# An antibody Fv against an ArnR1-like winged helix-turn-helix protein

A lysine stands out in this site, at the end of a strand just before a turn made of two glycines. It belongs to the target, an ArnR1-like winged helix-turn-helix domain-containing protein from a Thermoprotei archaeon. The structures and binding effects described here come from models, and experiments might show something different.

Target sequence: MKKRSAYDIYADVLKVVKALGYASITKISYGAELPVDRAKKAVNVLLRAGLLEKRVKGGRVFYTVTGRGLEYLEIYFKLKEYLKNVEKSTSNQY

Starting Fv: VH: QVQLVQSGAEVKKPGASVKVSCKASGYTFTRSFIHWVRQAPGQGLEWMGETAPGGYPITYNEKFKGKATMTRDTSTSTAYMELSSLRSEDTAVYYCTIESSDRPGMTYWGQGTLVTVSS VL: DIVMTQTPLSLSVTPGQPASISCRSSQSLLHDDGYNYLEWYLQKPGQSPKLLIYKASNRASGVPDRFSGSGSGTGFTLKISRVEAEDVGVYYCFQTLKYPYTFGGGTKLEIK

Backbone model:
């Protein structure tokens, strides 16, 4: 089972939205492997932090990654690189 | 500097088809909504539909379903709109526009393409 | 479809005087996020339309601060504090709350 810190969850959400260009909550839930209620909570944190931005298209809500969100991903991947061997043992739980 | 350059004016007979191109430069095409807007001679603006980034379905104004087909080619940064079974009432200027994924509004507009349908 | 109704159909303004253009929608444009999904465009003679205002009150980049948008729900106003000769053209409101997106009929601004 993959155990994720809050910061890992935020990175997973940001990666999904970055890859799609913009994303609905349903695509975030699927791509970040979160139940919809957990995906909504993570998105709300990222909106308040200015890492995501909300878009409305045809009355439906979508999200896009801000420049600050891209910076978060750069910093996150650099930190993960420093902990590579420790994180590798954790990720092998399958 | 963002620029949208559309293909040139077309004169067509009723029943023909036309494909209008819209080439973008100086912009990240893959993260854009691309809209098409028409303006009949002496008339106002009419939204025809949009293509979205991220593989979402194209949204057509129902008035233009079956008339218009909107596509994009990200490798060439070019959007296309094909109009089929042309009639005289399809005579108009057709604009492509770009709305970025991170800021609302149709910020960048092509110069327009006049399509004239006459017998 | 959401019907957008603009008034007046045309106006003639002495340079330096204010102008006001109204737009009414057949349905509320206020989304649950607290924003109104209304835009204003100017089409100058012989040109493509240009975005002036988004989300009812936010000026687009490069738009002079003499342009301002206001309103909520079903009623919206574009104001020009001091009209200049380059402001001549047709002004359109545009809703992006629900598909199909719809324009108002336009308001022609002329210099007196």
């Amino acid at each position: 089972m993959k155990k994720r810190s809050a910061y890992d969850i935020y990175a997973d959400v940001l990666k999904v939205v970055k890859a799609l260009g913009y994303a609905s909550i349903t695509k975030i839930s699927y791509g970040a492997e979160l139940p919809v209620d957990r995906a909504k909570k993570a998105v709300n944190v990222l909106l308040r932090a200015g890492l995501l931005e909300k878009r409305v298209k045809g009355g439906r809500v979508f999200y896009t990654v801000t420049g600050r969100g891209l910076e978060y991903l750069e910093i996150y991947f650099k930190l993960k690189e420093y902990l590579k061997n420790v994180e590798k043992s954790t990720s092998n739980q399958y | 500097q963002v620029q949208l350059v559309q293909s040139g004016a077309e004169v067509k007979k009723p029943g023909a088809s036309v494909k209008v191109s819209c080439k973008a430069s100086g912009y990240t095409f893959t993260r854009s909504f691309i809209h098409w807007v028409r303006q009949a001679p002496g008339q106002g603006l009419e939204w025809m539909g949009e293509t979205a980034p991220g593989g979402y379905p194209i949204t057509y104004n129902e008035k233009f379903k079956g008339k218009a087909t909107m596509t994009r080619d990200t490798s060439t940064s070019t959007a296309y709109m094909e109009l089929s079974s042309l009639r005289s009432e399809d005579t108009a200027v057709y604009y492509c526009t770009i709305e970025s994924s991170d800021r609302p509004g149709m910020t960048y507009w092509g110069q327009g393409t006049l399509v004239t349908v006459s017998s | 479809d959401i019907v957008m109704t603009q008034t007046p159909l045309s106006l003639s303004v002495t340079p330096g005087q204010p102008a006001s253009i109204s737009c009414r929608s057949s349905q509320s444009l206020l989304h649950d996020d607290g924003y109104n999904y209304l835009e204003w465009y100017l089409q100058k003679p012989g040109q493509s339309p240009k975005l002036l205002i988004y989300k009812a009150s936010n000026r687009a980049s490069g738009v002079p601060d003499r342009f301002s948008g206001s309103g909520s729900g079903t009623g919206f106003t574009l104001k020009i504090s001091r009209v200049e000769a380059e402001d001549v053209g047709v002004y359109y409101c545009f809703q992006t709350l629900k598909y199909p997106y719809t324009f108002g009929g336009g308001t022609k601004l002329e210099i007196k």

Numbering runs sequentially along each chain, without an antibody numbering scheme. Binder residues are labelled heavy-chain or light-chain, and all others belong to the target.

The lysine is K57. In the starting model it forms salt bridges with heavy-chain E50 and E99, and E99 also pairs with nearby R55. Heavy-chain CDR-H1 and CDR-H2 gather around Y22, on a separate loop, while the light chain covers K54, V56 and the G58–G59 turn. Each round mutates the best design so far, the incumbent, and is compared with it.

## Heavy-chain loops along the strands and helix end

Round 1 tests heavy-chain E99L, and predicted affinity is lower. The glutamate in CDR-H3 forms salt bridges with R55 and K57, which leucine cannot do. The mutant has no reliable modelled pose, so its contacts are unknown, but the loss of charge pairing is a likely cause. E99 stays.

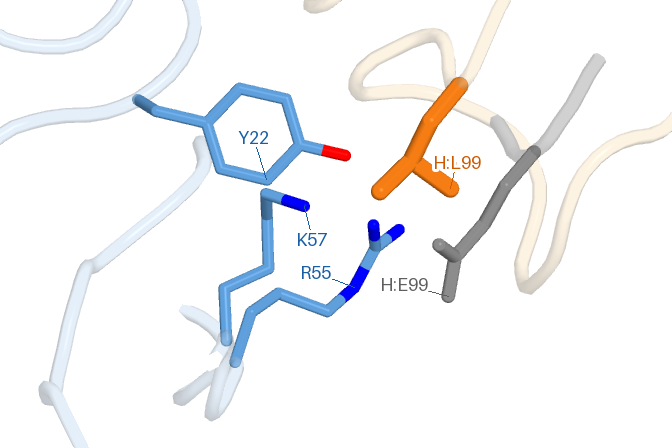
Heavy-chain E99L near target Y22, R55 and K57, with the old side chain in gray, the new one in orange and target residues in blue. These views use one predicted model apiece and draw its polar contacts as dashes; the text goes by what most predictions agree on, which may be fewer bonds.

In round 2, heavy-chain D102N leaves predicted affinity about the same. The aspartate, also in CDR-H3, only grazes E53, R55 and T64. Asparagine drops the charge and makes a hydrogen bond to T64. That bond may do little more than replace one with water, and the mutation is not kept.

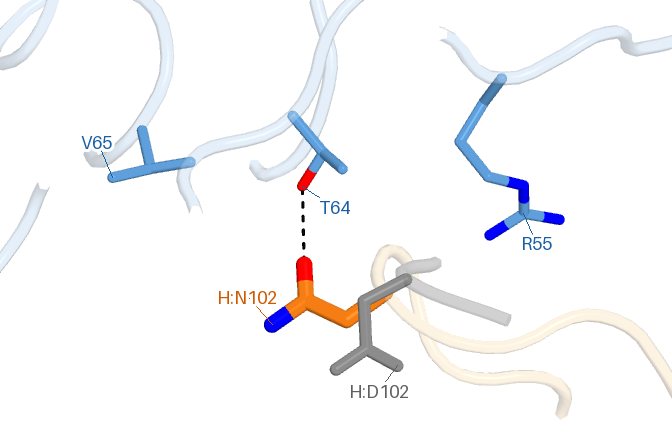
Heavy-chain D102N with target R55, T64 and V65.

Round 3 brings heavy-chain G54F, with essentially no predicted effect on the complex. This CDR-H2 glycine makes a backbone-to-backbone hydrogen bond with L20, at the end of a helix. Phenylalanine instead lies against L20, and light-chain Y99 loses its packing on K57. The hydrophobic gain plausibly offsets the losses. The starting design remains the incumbent.

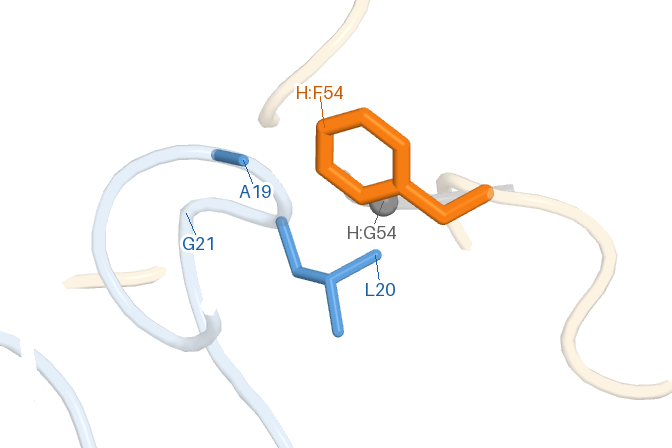
Heavy-chain G54F with target A19, L20 and G21.

## The light-chain side

Light-chain T96V, in round 4, is predicted to stabilize the complex. Both threonine and valine make only glancing contact with G58 from this CDR-L3 position, so the contacts do not explain the gain. Exchanging a hydroxyl for a methyl preserves the branched shape and might suit the binder's own packing better. The mutant becomes the incumbent.

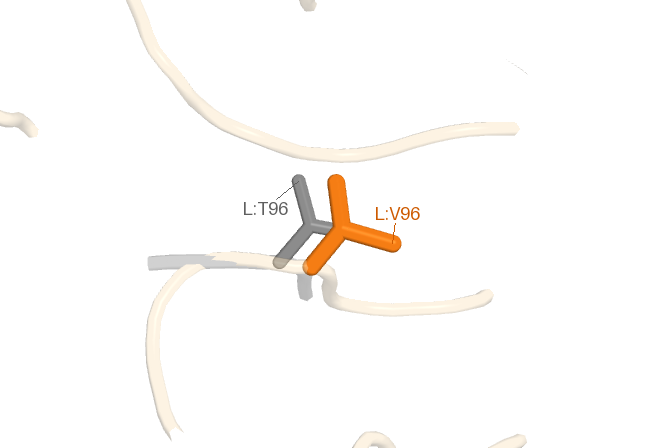
Light-chain T96V, with no target residue close enough to be drawn.

Round 5 makes light-chain D33E, which is predicted to destabilize the complex. The CDR-L1 aspartate here just brushes K54 and V56. The longer glutamate packs against K54, and light-chain K55 gains a salt bridge with target E53. However, heavy-chain G54 loses its hydrogen bond to L20, and light-chain H31 loses its bond to the G59 backbone. Such scattered changes suggest that the Fv shifts at a net cost. D33 is retained.

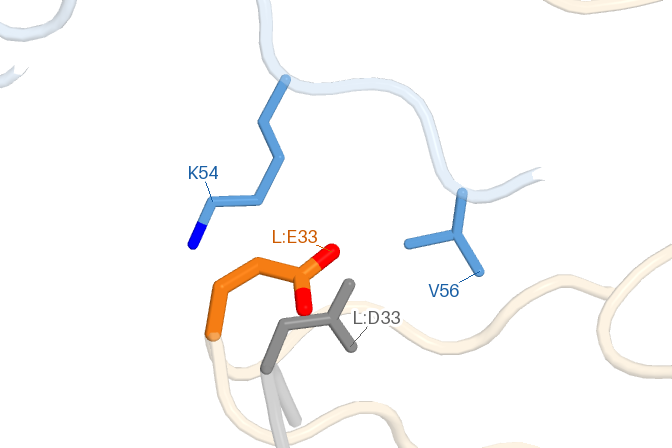
Light-chain D33E with target K54 and V56.

## CDR-H3 and the surroundings of K57

With heavy-chain D102V in round 6, predicted affinity hardly moves. Valine skims E53, R55 and T64, as aspartate does, and also V65. Acid, amide and small hydrophobic side chains now all fare alike, which suggests that the position is only loosely engaged in this setting. The incumbent is unchanged.

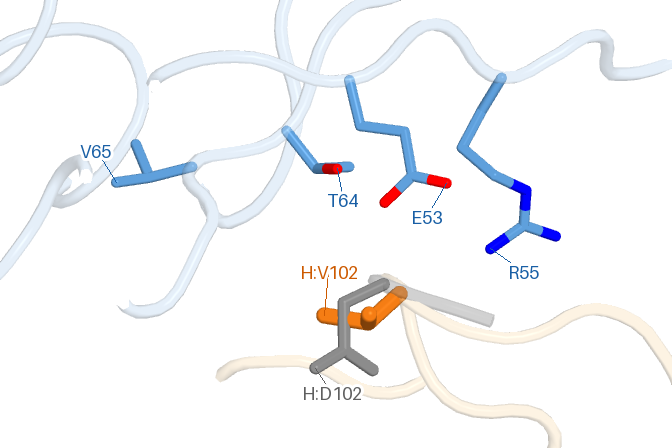
Heavy-chain D102V with target E53, R55, T64 and V65.

Round 7 tries heavy-chain S101M, and the complex is predicted to be about as stable as before. The serine hydrogen-bonds to the backbone of G21, while its own backbone bonds to R55. Methionine keeps the R55 bond and trades the G21 bond for packing against G21 and T64. The exchange appears even, and serine stays.

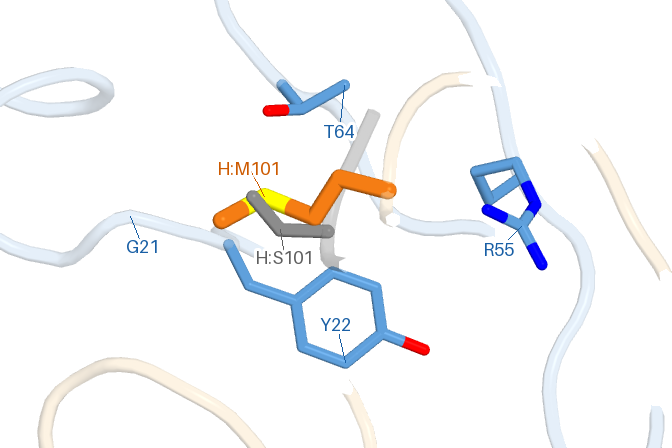
Heavy-chain S101M with target G21, Y22, R55 and T64.

Round 8 tests heavy-chain E99Y, and predicted affinity is far lower. The carboxylate that pairs with R55 and K57 gives way to a bulky, neutral ring, and again no dependable pose emerges. Since neither leucine nor tyrosine substitutes, the negative charge is probably what matters, with crowding perhaps adding to the cost of tyrosine. The mutation is dropped.

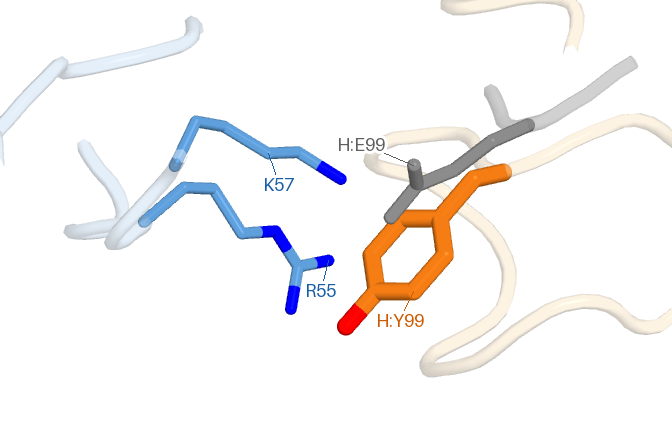
Heavy-chain E99Y with target R55 and K57.

Heavy-chain H35W follows in round 9 and is predicted to destabilize the complex. Histidine and tryptophan alike scarcely reach K57 from this CDR-H1 position, but the surroundings rearrange. Heavy-chain E50 loses its salt bridge with K57, heavy-chain Y56 comes off Y22, and heavy-chain G54 bonds to K27 instead of L20. New packing of heavy-chain R31 on L20 and heavy-chain F33 on F62 apparently fails to compensate. The larger ring probably displaces its neighbours, and H35 stays.

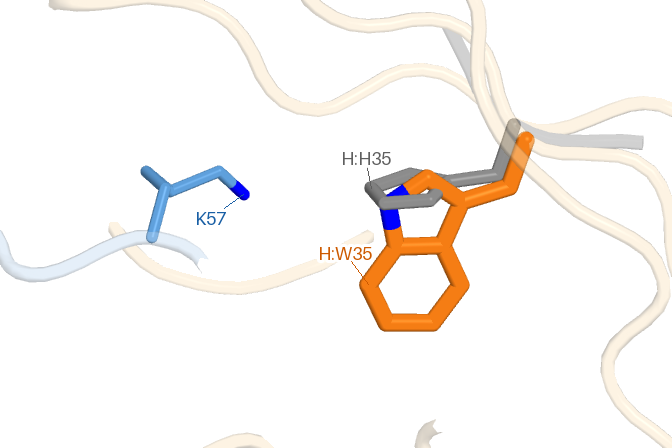
Heavy-chain H35W with target K57.

## The glycine turn and the wider interface

For light-chain L97H, in round 10, predicted affinity is lower. This CDR-L3 residue makes a backbone-to-backbone hydrogen bond with G59 both before and after, so target contacts leave the loss unexplained. Leucine may support the loop's shape better than a polar ring does. It is retained.

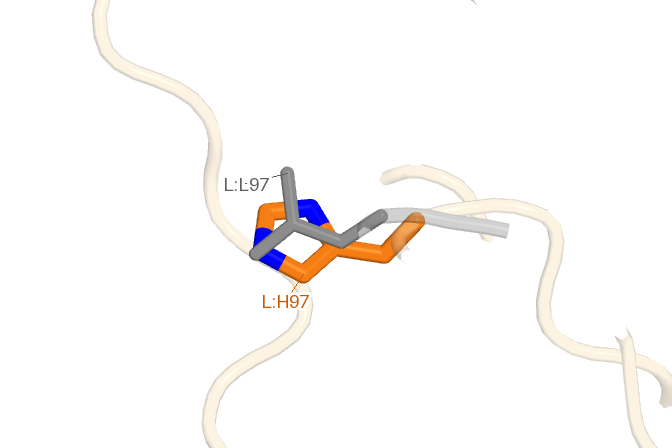
Light-chain L97H, with no target residue near enough to appear.

Round 11 combines heavy-chain G54R, heavy-chain S101R and light-chain D33F, which together are predicted to destabilize the complex greatly. In the incumbent, heavy-chain G54 bonds to L20, heavy-chain S101 bonds to G21 and R55, and light-chain D33 lies at the edge of K54 and V56. The mutant cannot be placed with confidence. Adding arginines and removing an acid could be unfavorable against this basic surface, as could the extra bulk, but no single mutation can be blamed. None is kept.

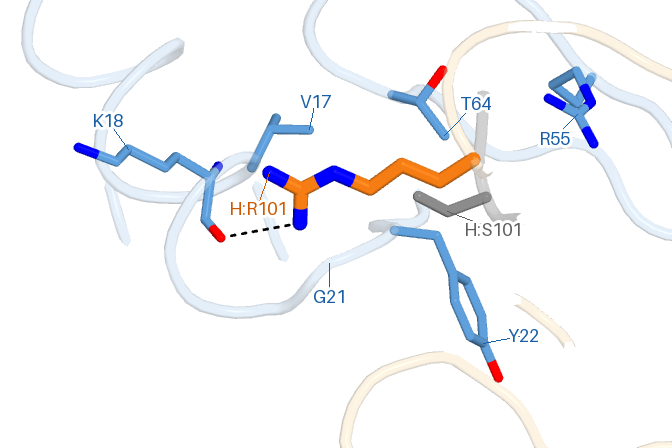
Heavy-chain S101R with target V17, K18, G21, Y22, R55 and T64.

In round 12, light-chain Y101F lowers predicted affinity. The CDR-L3 tyrosine rests on G58 and hydrogen-bonds to its backbone. Phenylalanine keeps the packing but lacks the hydroxyl for that bond, and the light-chain H31 bond to G59 also disappears. Glycines offer no side chain to grip, so polar contacts with their backbone are likely important for holding this turn. Tyrosine stays.

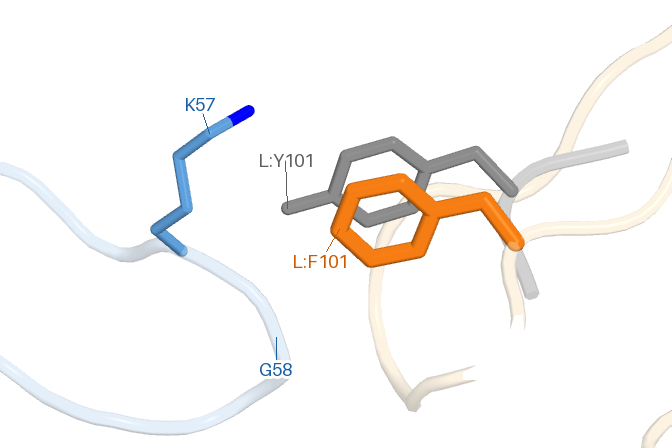
Light-chain Y101F with target K57 and G58.

Round 13 introduces heavy-chain P104D, and the predicted effect is destabilizing. The CDR-H3 proline has only marginal contact with R55. Aspartate forms a salt bridge with it, and the backbone of heavy-chain R103 gains a hydrogen bond to it too, but the new carboxylate also sits close to E53. Repulsion there, perhaps with the loss of proline's rigidity, may outweigh the gains. The incumbent stands.

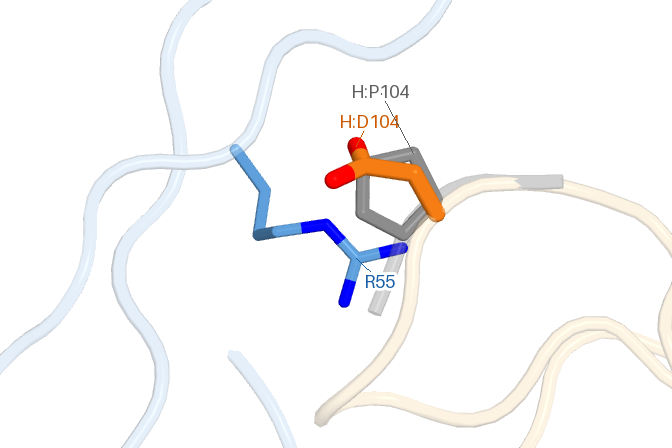
Heavy-chain P104D with target R55.

## Around the Y22 loop

Round 14 combines heavy-chain G54K, Y56G and D102V, and predicted affinity is higher. The lysine packs along L20 and G21 in place of the glycine's backbone bond to L20. Removing the CDR-H2 tyrosine gives up packing on Y22, A23, K27 and F62 and a hydrogen bond to the S24 backbone, and the new glycine has no lasting target contact. The valine now packs against E53 and T66. Elsewhere, heavy-chain S101 settles onto T64 and light-chain D33 forms a salt bridge with target K54, while light-chain Y101 loses its packing on G58.

Removing a large ring may let the Fv seat differently, but the credit cannot be divided. D102V alone is neutral in round 6, and the other two are never tested singly. All three pass into the new incumbent.

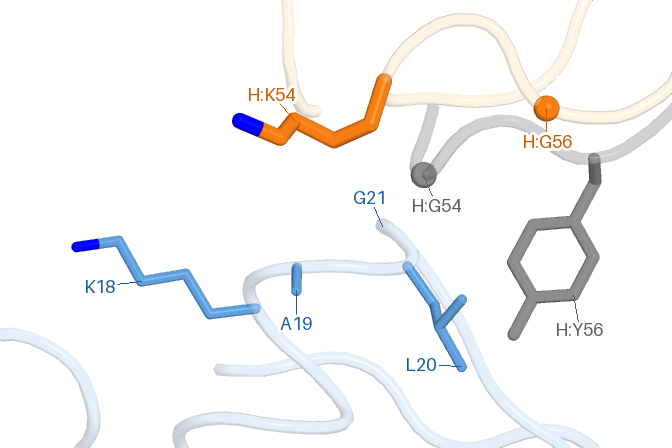
Heavy-chain Y56G and G54K with target K18, A19, L20 and G21, the old binder laid onto the new pose.

Round 15 makes heavy-chain F33Y, and predicted affinity falls sharply. Either ring packs on Y22 and K57 from this CDR-H1 position. With tyrosine, however, heavy-chain A52 loses contact with Y22, and heavy-chain P53 and K54 lose contact with G21. Heavy-chain S100 gains a backbone hydrogen bond to Y22, and heavy-chain S101 packs against it. The added hydroxyl seems to fit poorly and shift the target loop from CDR-H2 toward CDR-H3. Phenylalanine is retained.

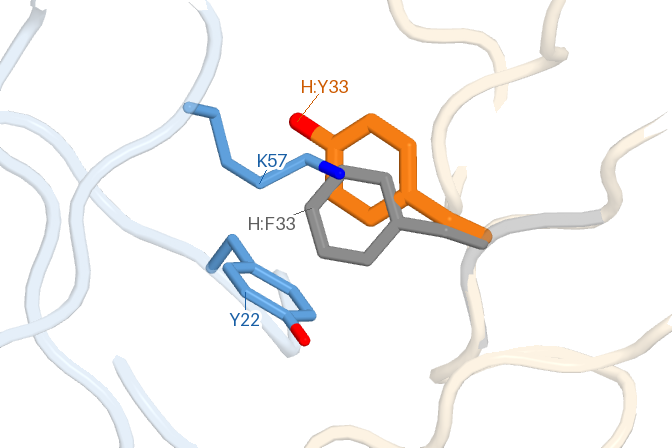
Heavy-chain F33Y with target Y22 and K57, the old binder laid onto the new pose.

In round 16, heavy-chain P57A is predicted to stabilize the complex. The CDR-H2 proline packs on Y22, whereas alanine hardly reaches it, so added contact at this position is not the explanation. Releasing proline's backbone constraint beside the new glycine may let the loop relax. The mutation is kept.

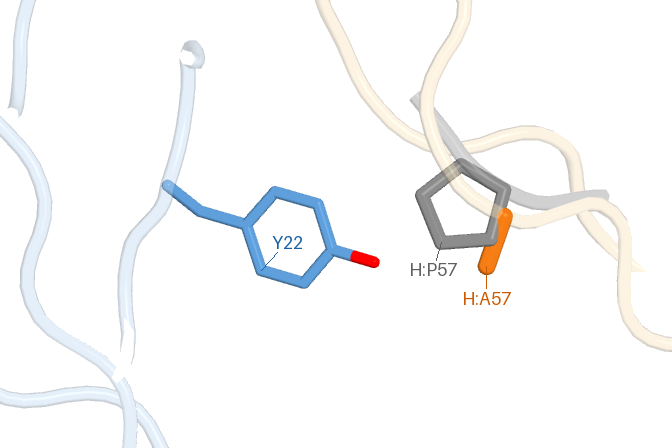
Heavy-chain P57A with target Y22.

## The resulting Fv

The best design carries light-chain T96V and heavy-chain G54K, Y56G, P57A and D102V. Its predicted affinity is far higher than that of the start, although confidence in the modelled interface is only moderate.

Final Fv: VH: QVQLVQSGAEVKKPGASVKVSCKASGYTFTRSFIHWVRQAPGQGLEWMGETAPKGGAITYNEKFKGKATMTRDTSTSTAYMELSSLRSEDTAVYYCTIESSVRPGMTYWGQGTLVTVSS VL: DIVMTQTPLSLSVTPGQPASISCRSSQSLLHDDGYNYLEWYLQKPGQSPKLLIYKASNRASGVPDRFSGSGSGTGFTLKISRVEAEDVGVYYCFQVLKYPYTFGGGTKLEIK

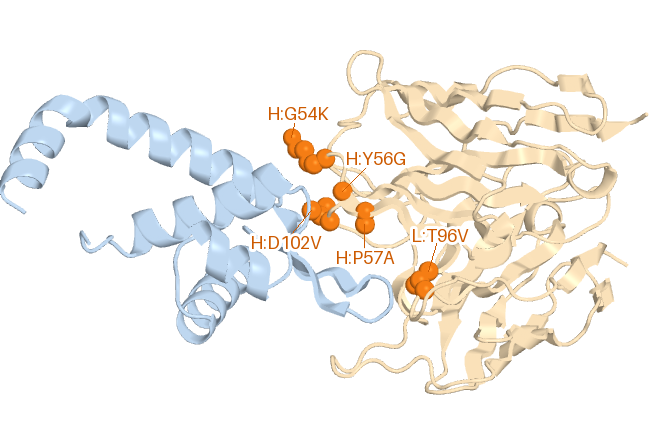
The whole final complex, with the target in pale blue, the binder in pale orange and side chains that differ from the start as orange spheres.

## What this target wants from a binder

The predictions favor acidic side chains facing R55 and K57, above all glutamate at heavy-chain 99, with heavy-chain E50 also pairing with K57. They favor phenylalanine at heavy-chain 33, against Y22 and K57, and histidine over tryptophan at heavy-chain 35. At the glycine turn they favor hydrogen bonds to the backbone, from the light-chain Y101 hydroxyl, light-chain H31 and the main chain of light-chain L97. Valine is preferred at light-chain 96 and the shorter acid, aspartate, at light-chain 33.

In CDR-H2, the favored arrangement has heavy-chain K54 along L20 and G21, then small residues at heavy-chain 56 and 57, though the support for 54 and 56 comes only from a combination that includes D102V. Heavy-chain 101 and 102 tolerate some variety, with the backbone of heavy-chain 100 and 101 bonding to R55.

The predictions argue against neutralizing heavy-chain E99, adding bulk or a hydroxyl to the rings beside K57, placing an acid at heavy-chain 104 near E53, replacing light-chain L97 with histidine, and combining added arginines with the loss of light-chain D33. A new contact is best judged by what it displaces elsewhere in the interface.